# Substitutions in a minibinder against a DUF4174 domain

The binder covered a mixed surface on its target, a DUF4174 domain-containing protein from Alphaproteobacteria. Loops presented both hydrophobic and charged side chains, while neighbouring helical stretches set a proline and a leucine among polar and acidic residues.

Target sequence: MKPLYVLLAALWPLMVGPVQALEFDAKPADEVVMADQMFVTRPILVFADSPNDPNFQRQLELLARNPDALAERDVVVVFDADPAARSEWRQRYRPRGFSLVLLDKDLQPVIRKPLPWDVREIIAAIDKFPLRRQEVLERHPSGR

Starting binder, 63 residues in three helices: PPPLTEEQLKARMTKLIKSIFRKRRNGESDGLEALIEEALEIAERLEDDNPGIVEYLEAQLAA

A model of the two together, with the target as the first chain:
């Protein structure tokens, strides 16, 4: 009885490990309701025709490298590599092939890219968005 | 005094929506109707330059 409890206790820390690797929270398009994002988040849409698209895989890998910088800007990553599912995100933004789309909090597409961007490029673009600049001013009235 | 810019109105909207969702998640109704009314008023002012905002917010904020 004691040896069995020891084995179970040893497994608990291992069960938590994969959650740490998933701290980068990319969500499939069918799990993200578009209306719930309006004036709340800055969706980053990662579209492809297949999950095996190298640009799709590379874009998600690049986004995972700095999740804190994305979270600071209220980013949610939404991926859609299944055109047949006809997600609401796909129906509204109508991508062809791989497409990276950056939205501001009003869900208007600000940037569309046919190739992957890293987080440095993405946050530099987001920091120029009008609503992002206003958020920074309100948190730092001196403009810092 | 000069009227708020479109950017300032949208920034106010982000704060309002965050407060509204926090109250709903916590089951608070105190002050909720006033926040919703202000959010929809701002949405109407933004509609000309951002078509569809009123529709999205009405659907999002409807009980």

At the start, binder residues K10, M13, I17 and I53 gathered around target F39. The binder's first helix also lay against target P130, Q134 and E138, and its third helix reached target M38.

All structures and binding effects here were a prediction model's presumably reasonable guesses, not measurements. Each candidate was built from the baseline, the best design up to that point, and compared with it.

## 1. T14D and D49V

With T14D and D49V, the binder was predicted to hold the target far less tightly, so the start remained the baseline. In the first helix, T14 had rested against target K105, while D49 in the second only grazed target Q108. The candidate could not be placed reliably. Aspartate might seem a good partner for lysine, but stripping water from a charge at the interface may have cost more than it returned.

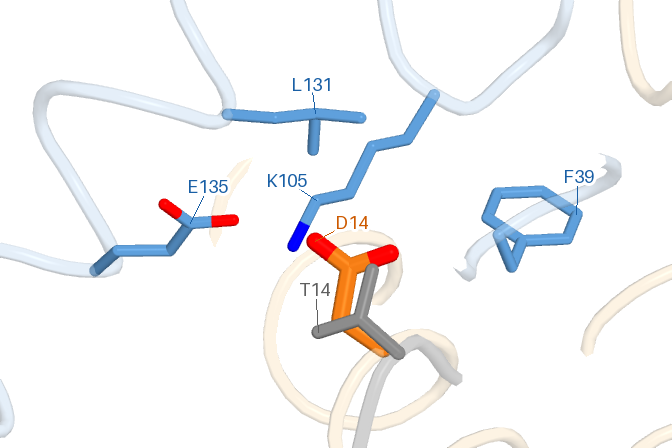
T14D, with the variant laid onto the earlier pose, showing the old side chain in gray, the new one in orange and target F39, K105, L131 and E135 in blue. Each close-up shows one of several predicted models, with close polar atoms joined by dashes; the text follows the consensus of the predictions, so the two can differ.

## 2. E7V and A11V

Once E7V and A11V went in, the baseline was outperformed in predicted binding, and both were carried forward. In the first helix, E7 had touched only target P130, and A11 only target Q134. V7 reached target P130, L131 and Q134, and V11 reached L131, Q134 and E135, although binder Y56 left target M38. Together, the valines probably gave better cover to the proline, the leucine and the carbon stems of their polar neighbours.

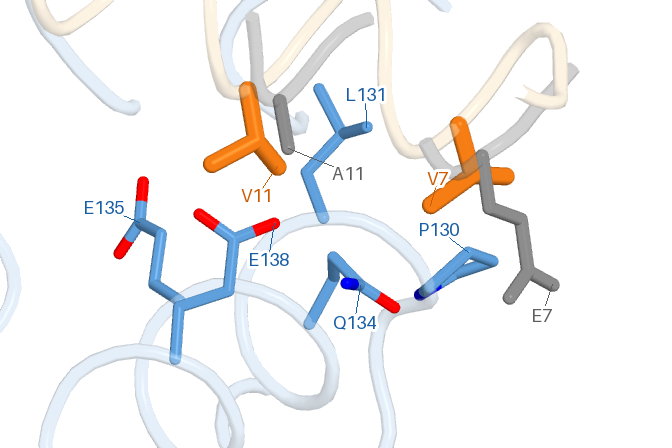
E7V and A11V with target P130, L131, Q134, E135 and E138.

## 3. M13Y and I53L

The M13Y and I53L variant was a much stronger predicted binder and became the baseline. These positions, in the first and third helices, met target F39 both before and after. Binder T14 traded packing against F39 for a hydrogen bond to its backbone, N50 joined the group around F39, and Y56 gained a hydrogen bond to target D36. Binder K10 lost its packing against target D106 but kept the salt bridge. An aromatic ring and a differently branched side chain may have seated the binder better around the phenylalanine.

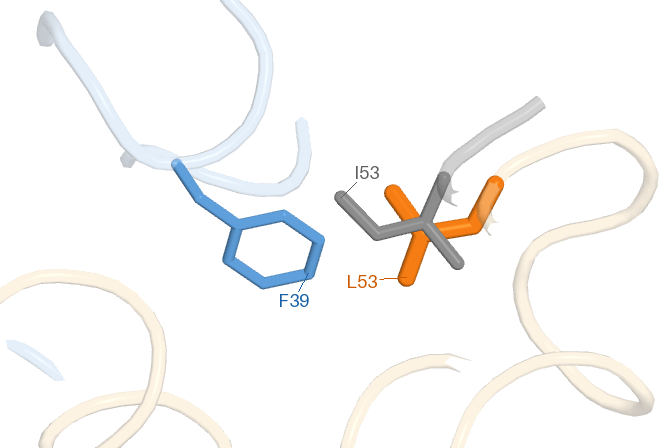
I53L beside target F39, with the old binder laid onto the new pose.

## 4. F21K and L53F

Per the model, F21K with L53F probably impaired recognition severely, and neither was kept. Binder F21 had no lasting contact by this stage, and K21 just brushed target D36 and V40. F53 added target M38 to leucine's contact with F39. Binder K18 gained a salt bridge to target D74, but Y56 lost its hydrogen bond to target D36. The larger ring may have crowded the third helix.

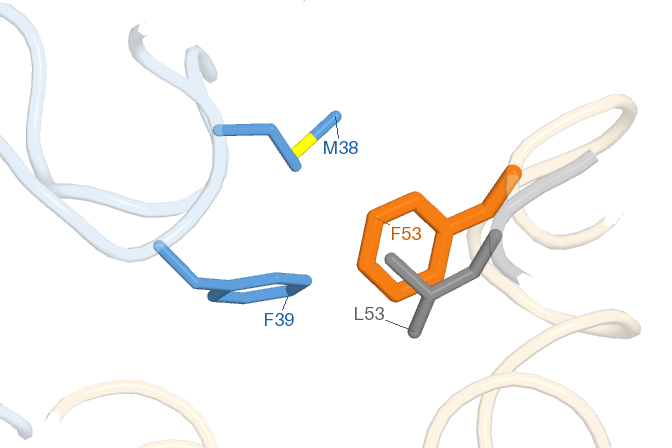
L53F with target M38 and F39.

## 5. K10Q and K15I

With K10Q and K15I, modelled binding was far weaker, and the baseline stood. Both lysines had formed salt bridges from the first helix, K10 to target D106 and K15 to target E138, and K10 had also lain against target F39 and L131. No dependable pose emerged. Removing two positive charges that faced acidic residues was a likely cause, though their shares could not be separated.

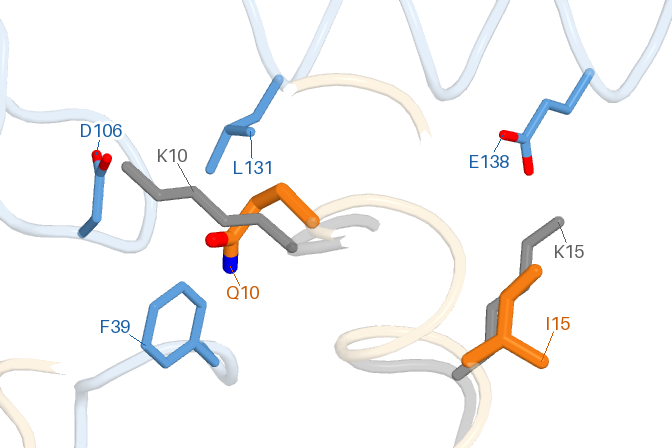
K10Q and K15I, laid onto the earlier pose, with target F39, D106, L131 and E138.

## 6. V7A and L53I

When V7A and L53I were made, the baseline remained by far the better predicted binder. A7 kept valine's contact with target Q134 but lost P130, while I53 touched target M38 as well as F39. The binder shifted, gaining hydrogen bonds to target R92 and the A35 backbone but losing those to D36 and the F39 backbone. Shortening one side chain and moving the other's branch point seemed to favor a poorer seating.

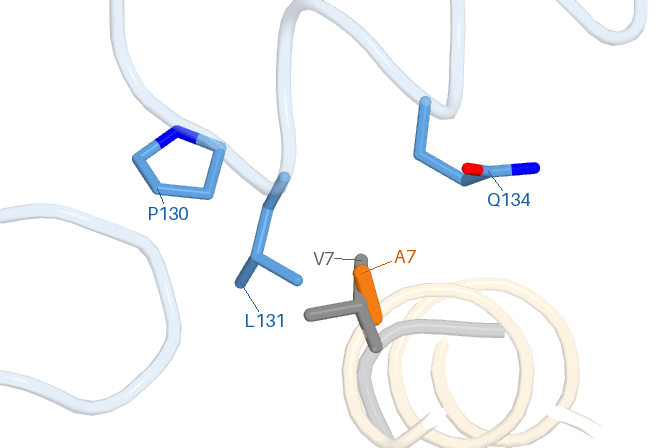
V7A with target P130, L131 and Q134.

## 7. Q60N and A63I

The Q60N and A63I variant was computed to bind much more weakly and was dropped. Near the binder's C-terminus, Q60 had grazed target D36, whereas the shorter N60 held no contact, nor did either residue at 63. The hydrogen bonds from binder T14 and Y56 disappeared, as did Q8's contact with target Q134. The small local changes did not explain so large a loss.

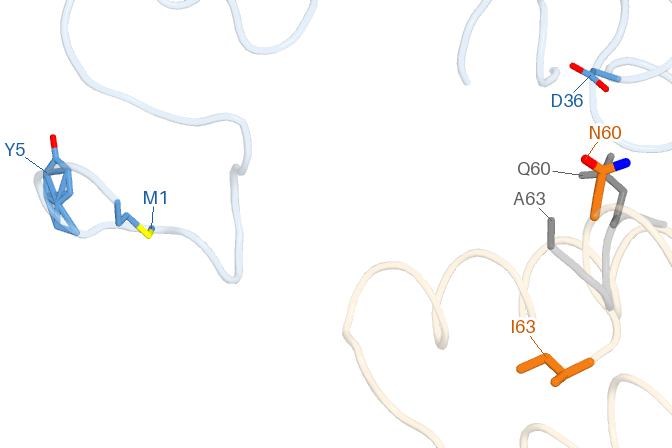
Q60N and A63I with target M1, Y5 and D36.

## 8. K10R and L53F

According to the model, K10R with L53F probably did great harm to recognition, so the baseline was retained. Binder K10 and L53 had both flanked target F39, with K10 also paired to target D106. The candidate's placement was uncertain. Arginine preserved the charge and phenylalanine the hydrophobicity, which suggested a problem of size or shape around F39.

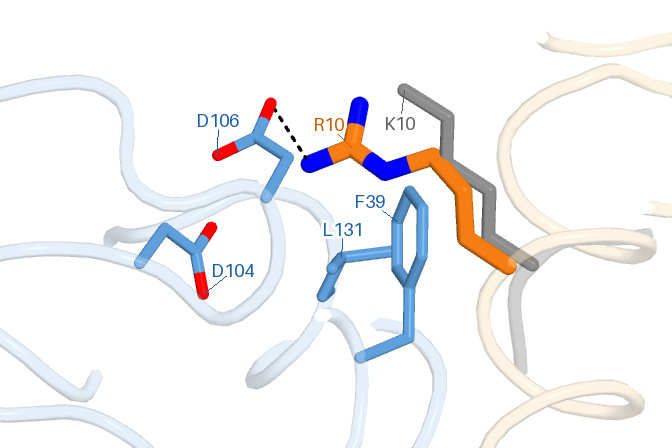
K10R with target F39, D104, D106 and L131.

## 9. V11A and K15R

With V11A and K15R, the binder was expected to bind far less tightly, and both were discarded. V11 had covered target L131, Q134 and E135, but A11 reached only Q134, and the pose moved. R15 preserved the salt bridge to target E138. Lost packing at 11 was therefore the more visible explanation, although arginine could have contributed.

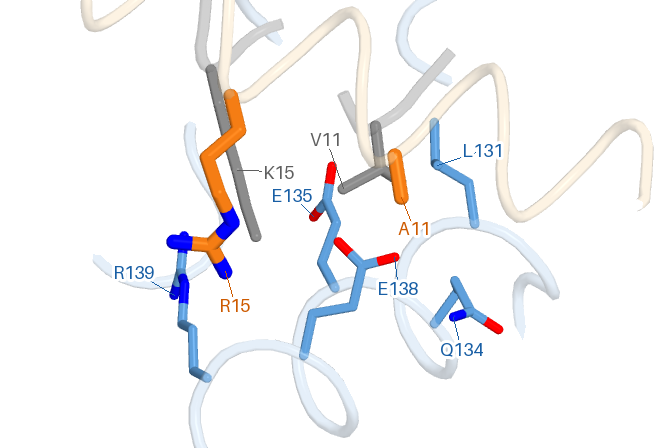
V11A and K15R with target L131, Q134, E135, E138 and R139.

## 10. F21Y and L46V

After F21Y and L46V, the baseline was still much the better binder in the prediction. Neither ring at 21 held a contact, and both leucine and valine at 46, in the second helix, only skimmed target F39. Binder N50 gained a contact with target M38. These contacts left the loss unexplained; valine's poorer fit to helices was one possibility.

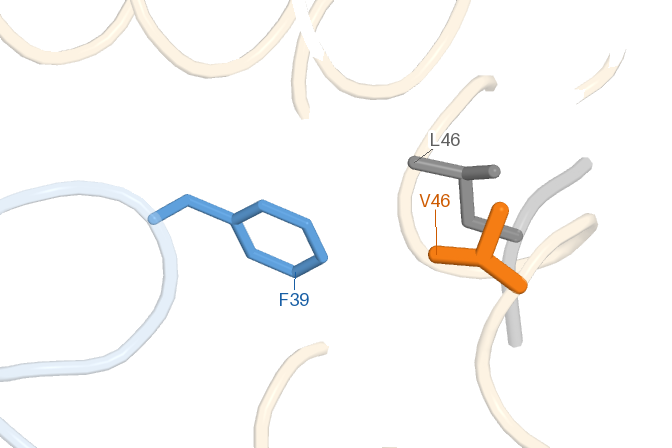
L46V with target F39.

## 11. R25V and Y56F

The R25V and Y56F variant was a far weaker predicted binder and was set aside. Y56 had lain against target A35 and D36 and hydrogen-bonded to D36. Lacking the hydroxyl, F56 kept only the packing against D36. V25 brushed target L4 and Y5, where R25 had made no lasting contact. The result was consistent with the aspartate favoring a hydrogen-bond donor at binder position 56.

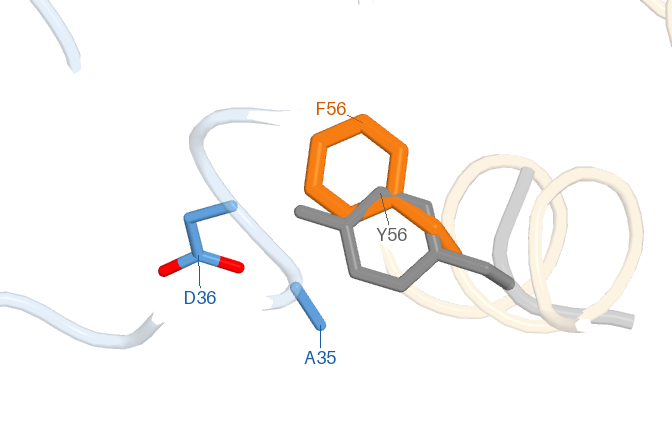
Y56F with target A35 and D36.

## 12. Q8M and V11L

Per the model, Q8M with V11L probably impaired recognition, and the baseline was unchanged. Both first-helix positions kept their target partners, Q134 for position 8 and L131, Q134 and E135 for position 11, and binder P2 gained a contact with target P130. The contacts offered no clear cause, but extra hydrophobic bulk brought no benefit in this pairing.

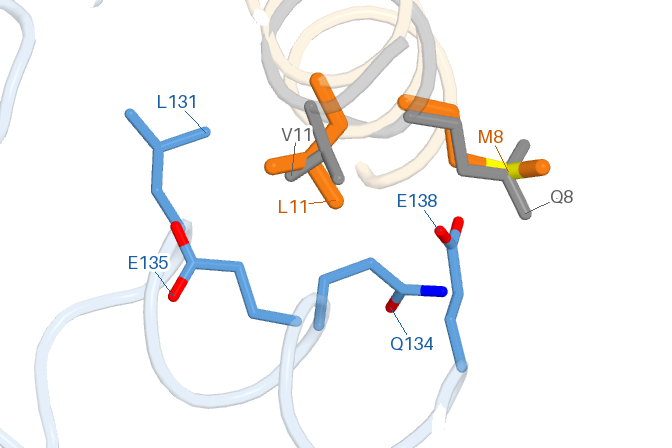
Q8M and V11L with target L131, Q134, E135 and E138.

## 13. F21Q and R25M

With F21Q and R25M, predicted binding was weaker, and neither was adopted. Late in the first helix, F21 and R25 had no stable partners on the target. Q21 just reached target V40, M25 found no partner, and the pose shifted. The effect may have been indirect, perhaps through the binder's own packing.

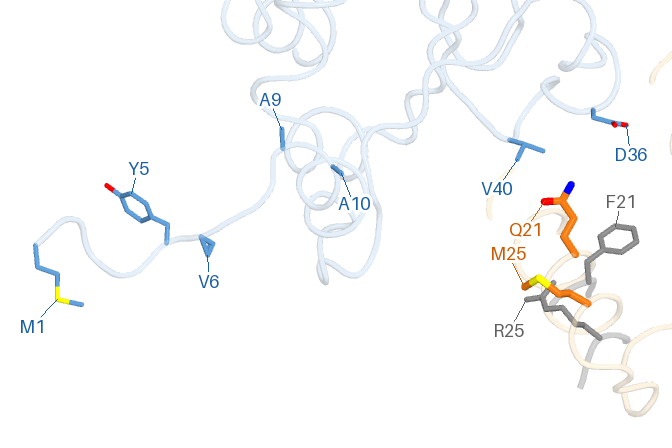
F21Q and R25M with target M1, Y5, V6, A9, A10, D36 and V40.

## 14. F21L and R25Q

When F21L and R25Q went in, the baseline stayed ahead in computed binding. L21 grazed target V40, while Q25, like the two original residues, held no contact. Farther away, binder V11 lost target L131, and the T14 and Y56 hydrogen bonds vanished. Keeping position 21 hydrophobic was not enough here, and those distant losses suggested a subtle change in seating.

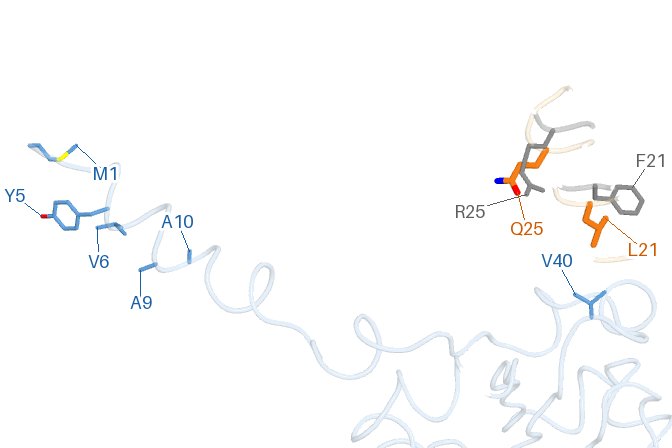
F21L and R25Q with target M1, Y5, V6, A9, A10 and V40.

## 15. Q8G and Y13R

The Q8G and Y13R variant was modelled as a much weaker binder and was not kept. G8 lost glutamine's contact with target Q134. Where Y13 had pressed against target F39, R13 merely brushed target Q108, and the binder took a different pose. Glycine tends to loosen helices, and a charged side chain was probably a poor replacement in the hydrophobic group around F39.

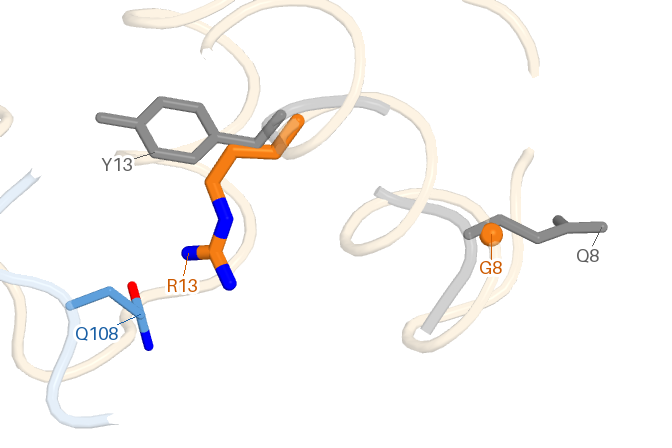
Q8G and Y13R with target Q108, the old binder laid onto the new pose.

## 16. V7H and R25F

The model indicated that V7H with R25F probably weakened recognition greatly, leaving the baseline in place. V7 had sat against target P130 and Q134, while R25 had no regular partner. No trustworthy pose was obtained, so new contacts were unknown. A larger, polar histidine may have fitted poorly beside the proline.

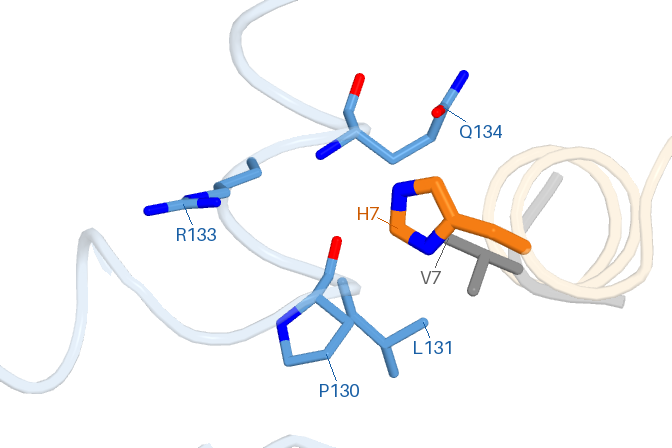
V7H, laid onto the earlier pose, with target P130, L131, R133 and Q134.

## 17. Y13M and E28D

With Y13M and E28D, the binder was predicted to bind less tightly, and the baseline held. M13 still met target F39, and loop position 28 made no stable contact in either form. Yet the pose shifted, undoing three gains of candidate 3: the binder's T14 and Y56 hydrogen bonds and N50's contact with F39. This suggested that tyrosine helped set the binder's position, although E28D was not tested apart.

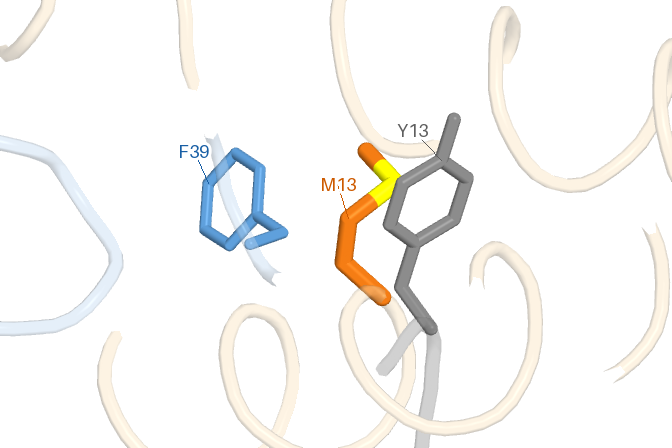
Y13M with target F39.

## 18. V11N and Y13M

Once V11N and Y13M were introduced, the baseline remained the better predicted binder by a wide margin. M13 again touched target F39 in a shifted pose, with the same three interactions lost. N11 gained a hydrogen bond to target E138 but gave up valine's contact with target L131. The larger loss than in candidate 17 suggested that a polar bond could not replace hydrophobic cover at 11.

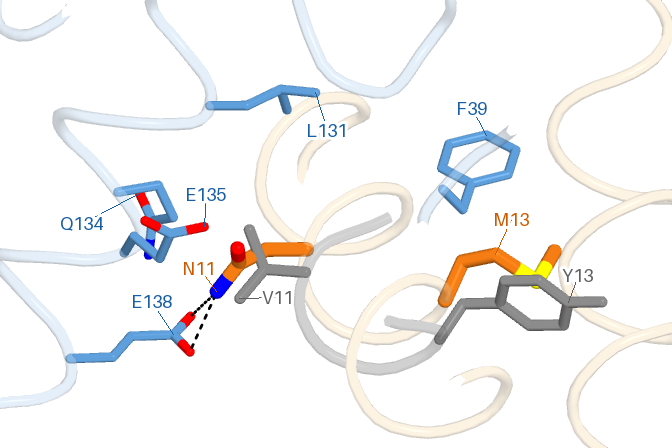
V11N and Y13M with target F39, L131, Q134, E135 and E138.

## 19. L35D and Y56W

The L35D and Y56W variant was a stronger predicted binder, and both substitutions were kept. Like tyrosine, W56 lay against target A35 and D36 and hydrogen-bonded to D36. Binder position 35, in the second helix, had no lasting contact before or after. Binder T14 exchanged its backbone hydrogen bond for packing against target F39. Binder K18 paired with target D74 while approaching the like-charged K105, as it also had in the much weaker candidates 7 and 11. Tryptophan's broader ring, still carrying a donor, was a plausible source of the gain, but L35D could not be excluded.

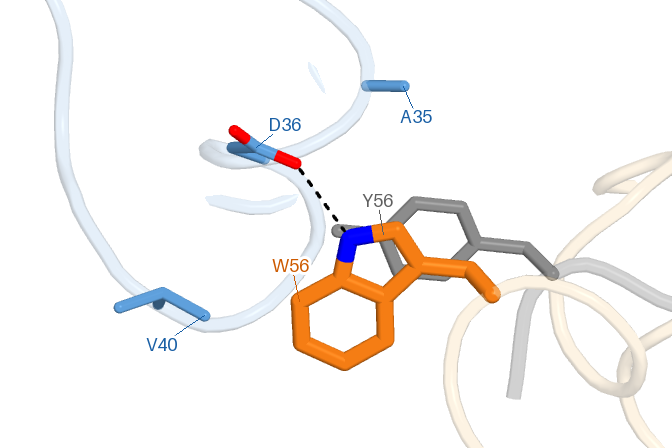
Y56W with target A35, D36 and V40.

## The resulting design

Candidate 19 was the best overall and was predicted to bind far better than the start. It carried E7V, A11V, M13Y, L35D, I53L and Y56W.

Final sequence: PPPLTEVQLKVRYTKLIKSIFRKRRNGESDGLEADIEEALEIAERLEDDNPGLVEWLEAQLAA

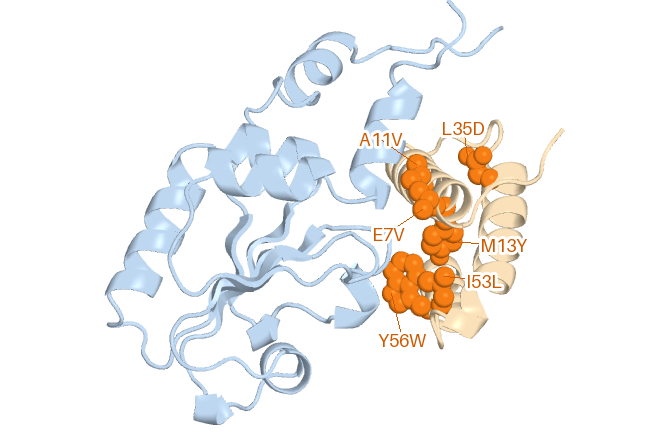
The final complex, with the target in pale blue, the binder in pale orange and side chains that differ from the start as orange spheres.

## What the target wanted from a binder

The predictions favored a close enclosure of target F39, supplied by binder K10, Y13, T14, L46, N50 and L53, with tyrosine at 13 and leucine at 53 the best pairing tried. They also favored compact hydrophobic side chains at binder positions 7 and 11 against target P130, L131, Q134 and E135, and lysines at 10 and 15 opposite target D106 and E138. At binder position 56, an aromatic ring able to donate a hydrogen bond suited target A35 and D36.

Because substitutions came in pairs, individual preferences remained inferences. The predictions disfavored candidates that put a charge at binder position 13 or 14, removed the two lysines, placed phenylalanine at 53 or 56, or made the valines smaller, larger or polar. Every candidate that changed binder F21 or R25 also fared worse, so a residue with little target contact was not necessarily free to vary. New salt bridges and hydrogen bonds appeared in several weaker candidates and were no guarantee of better predicted binding.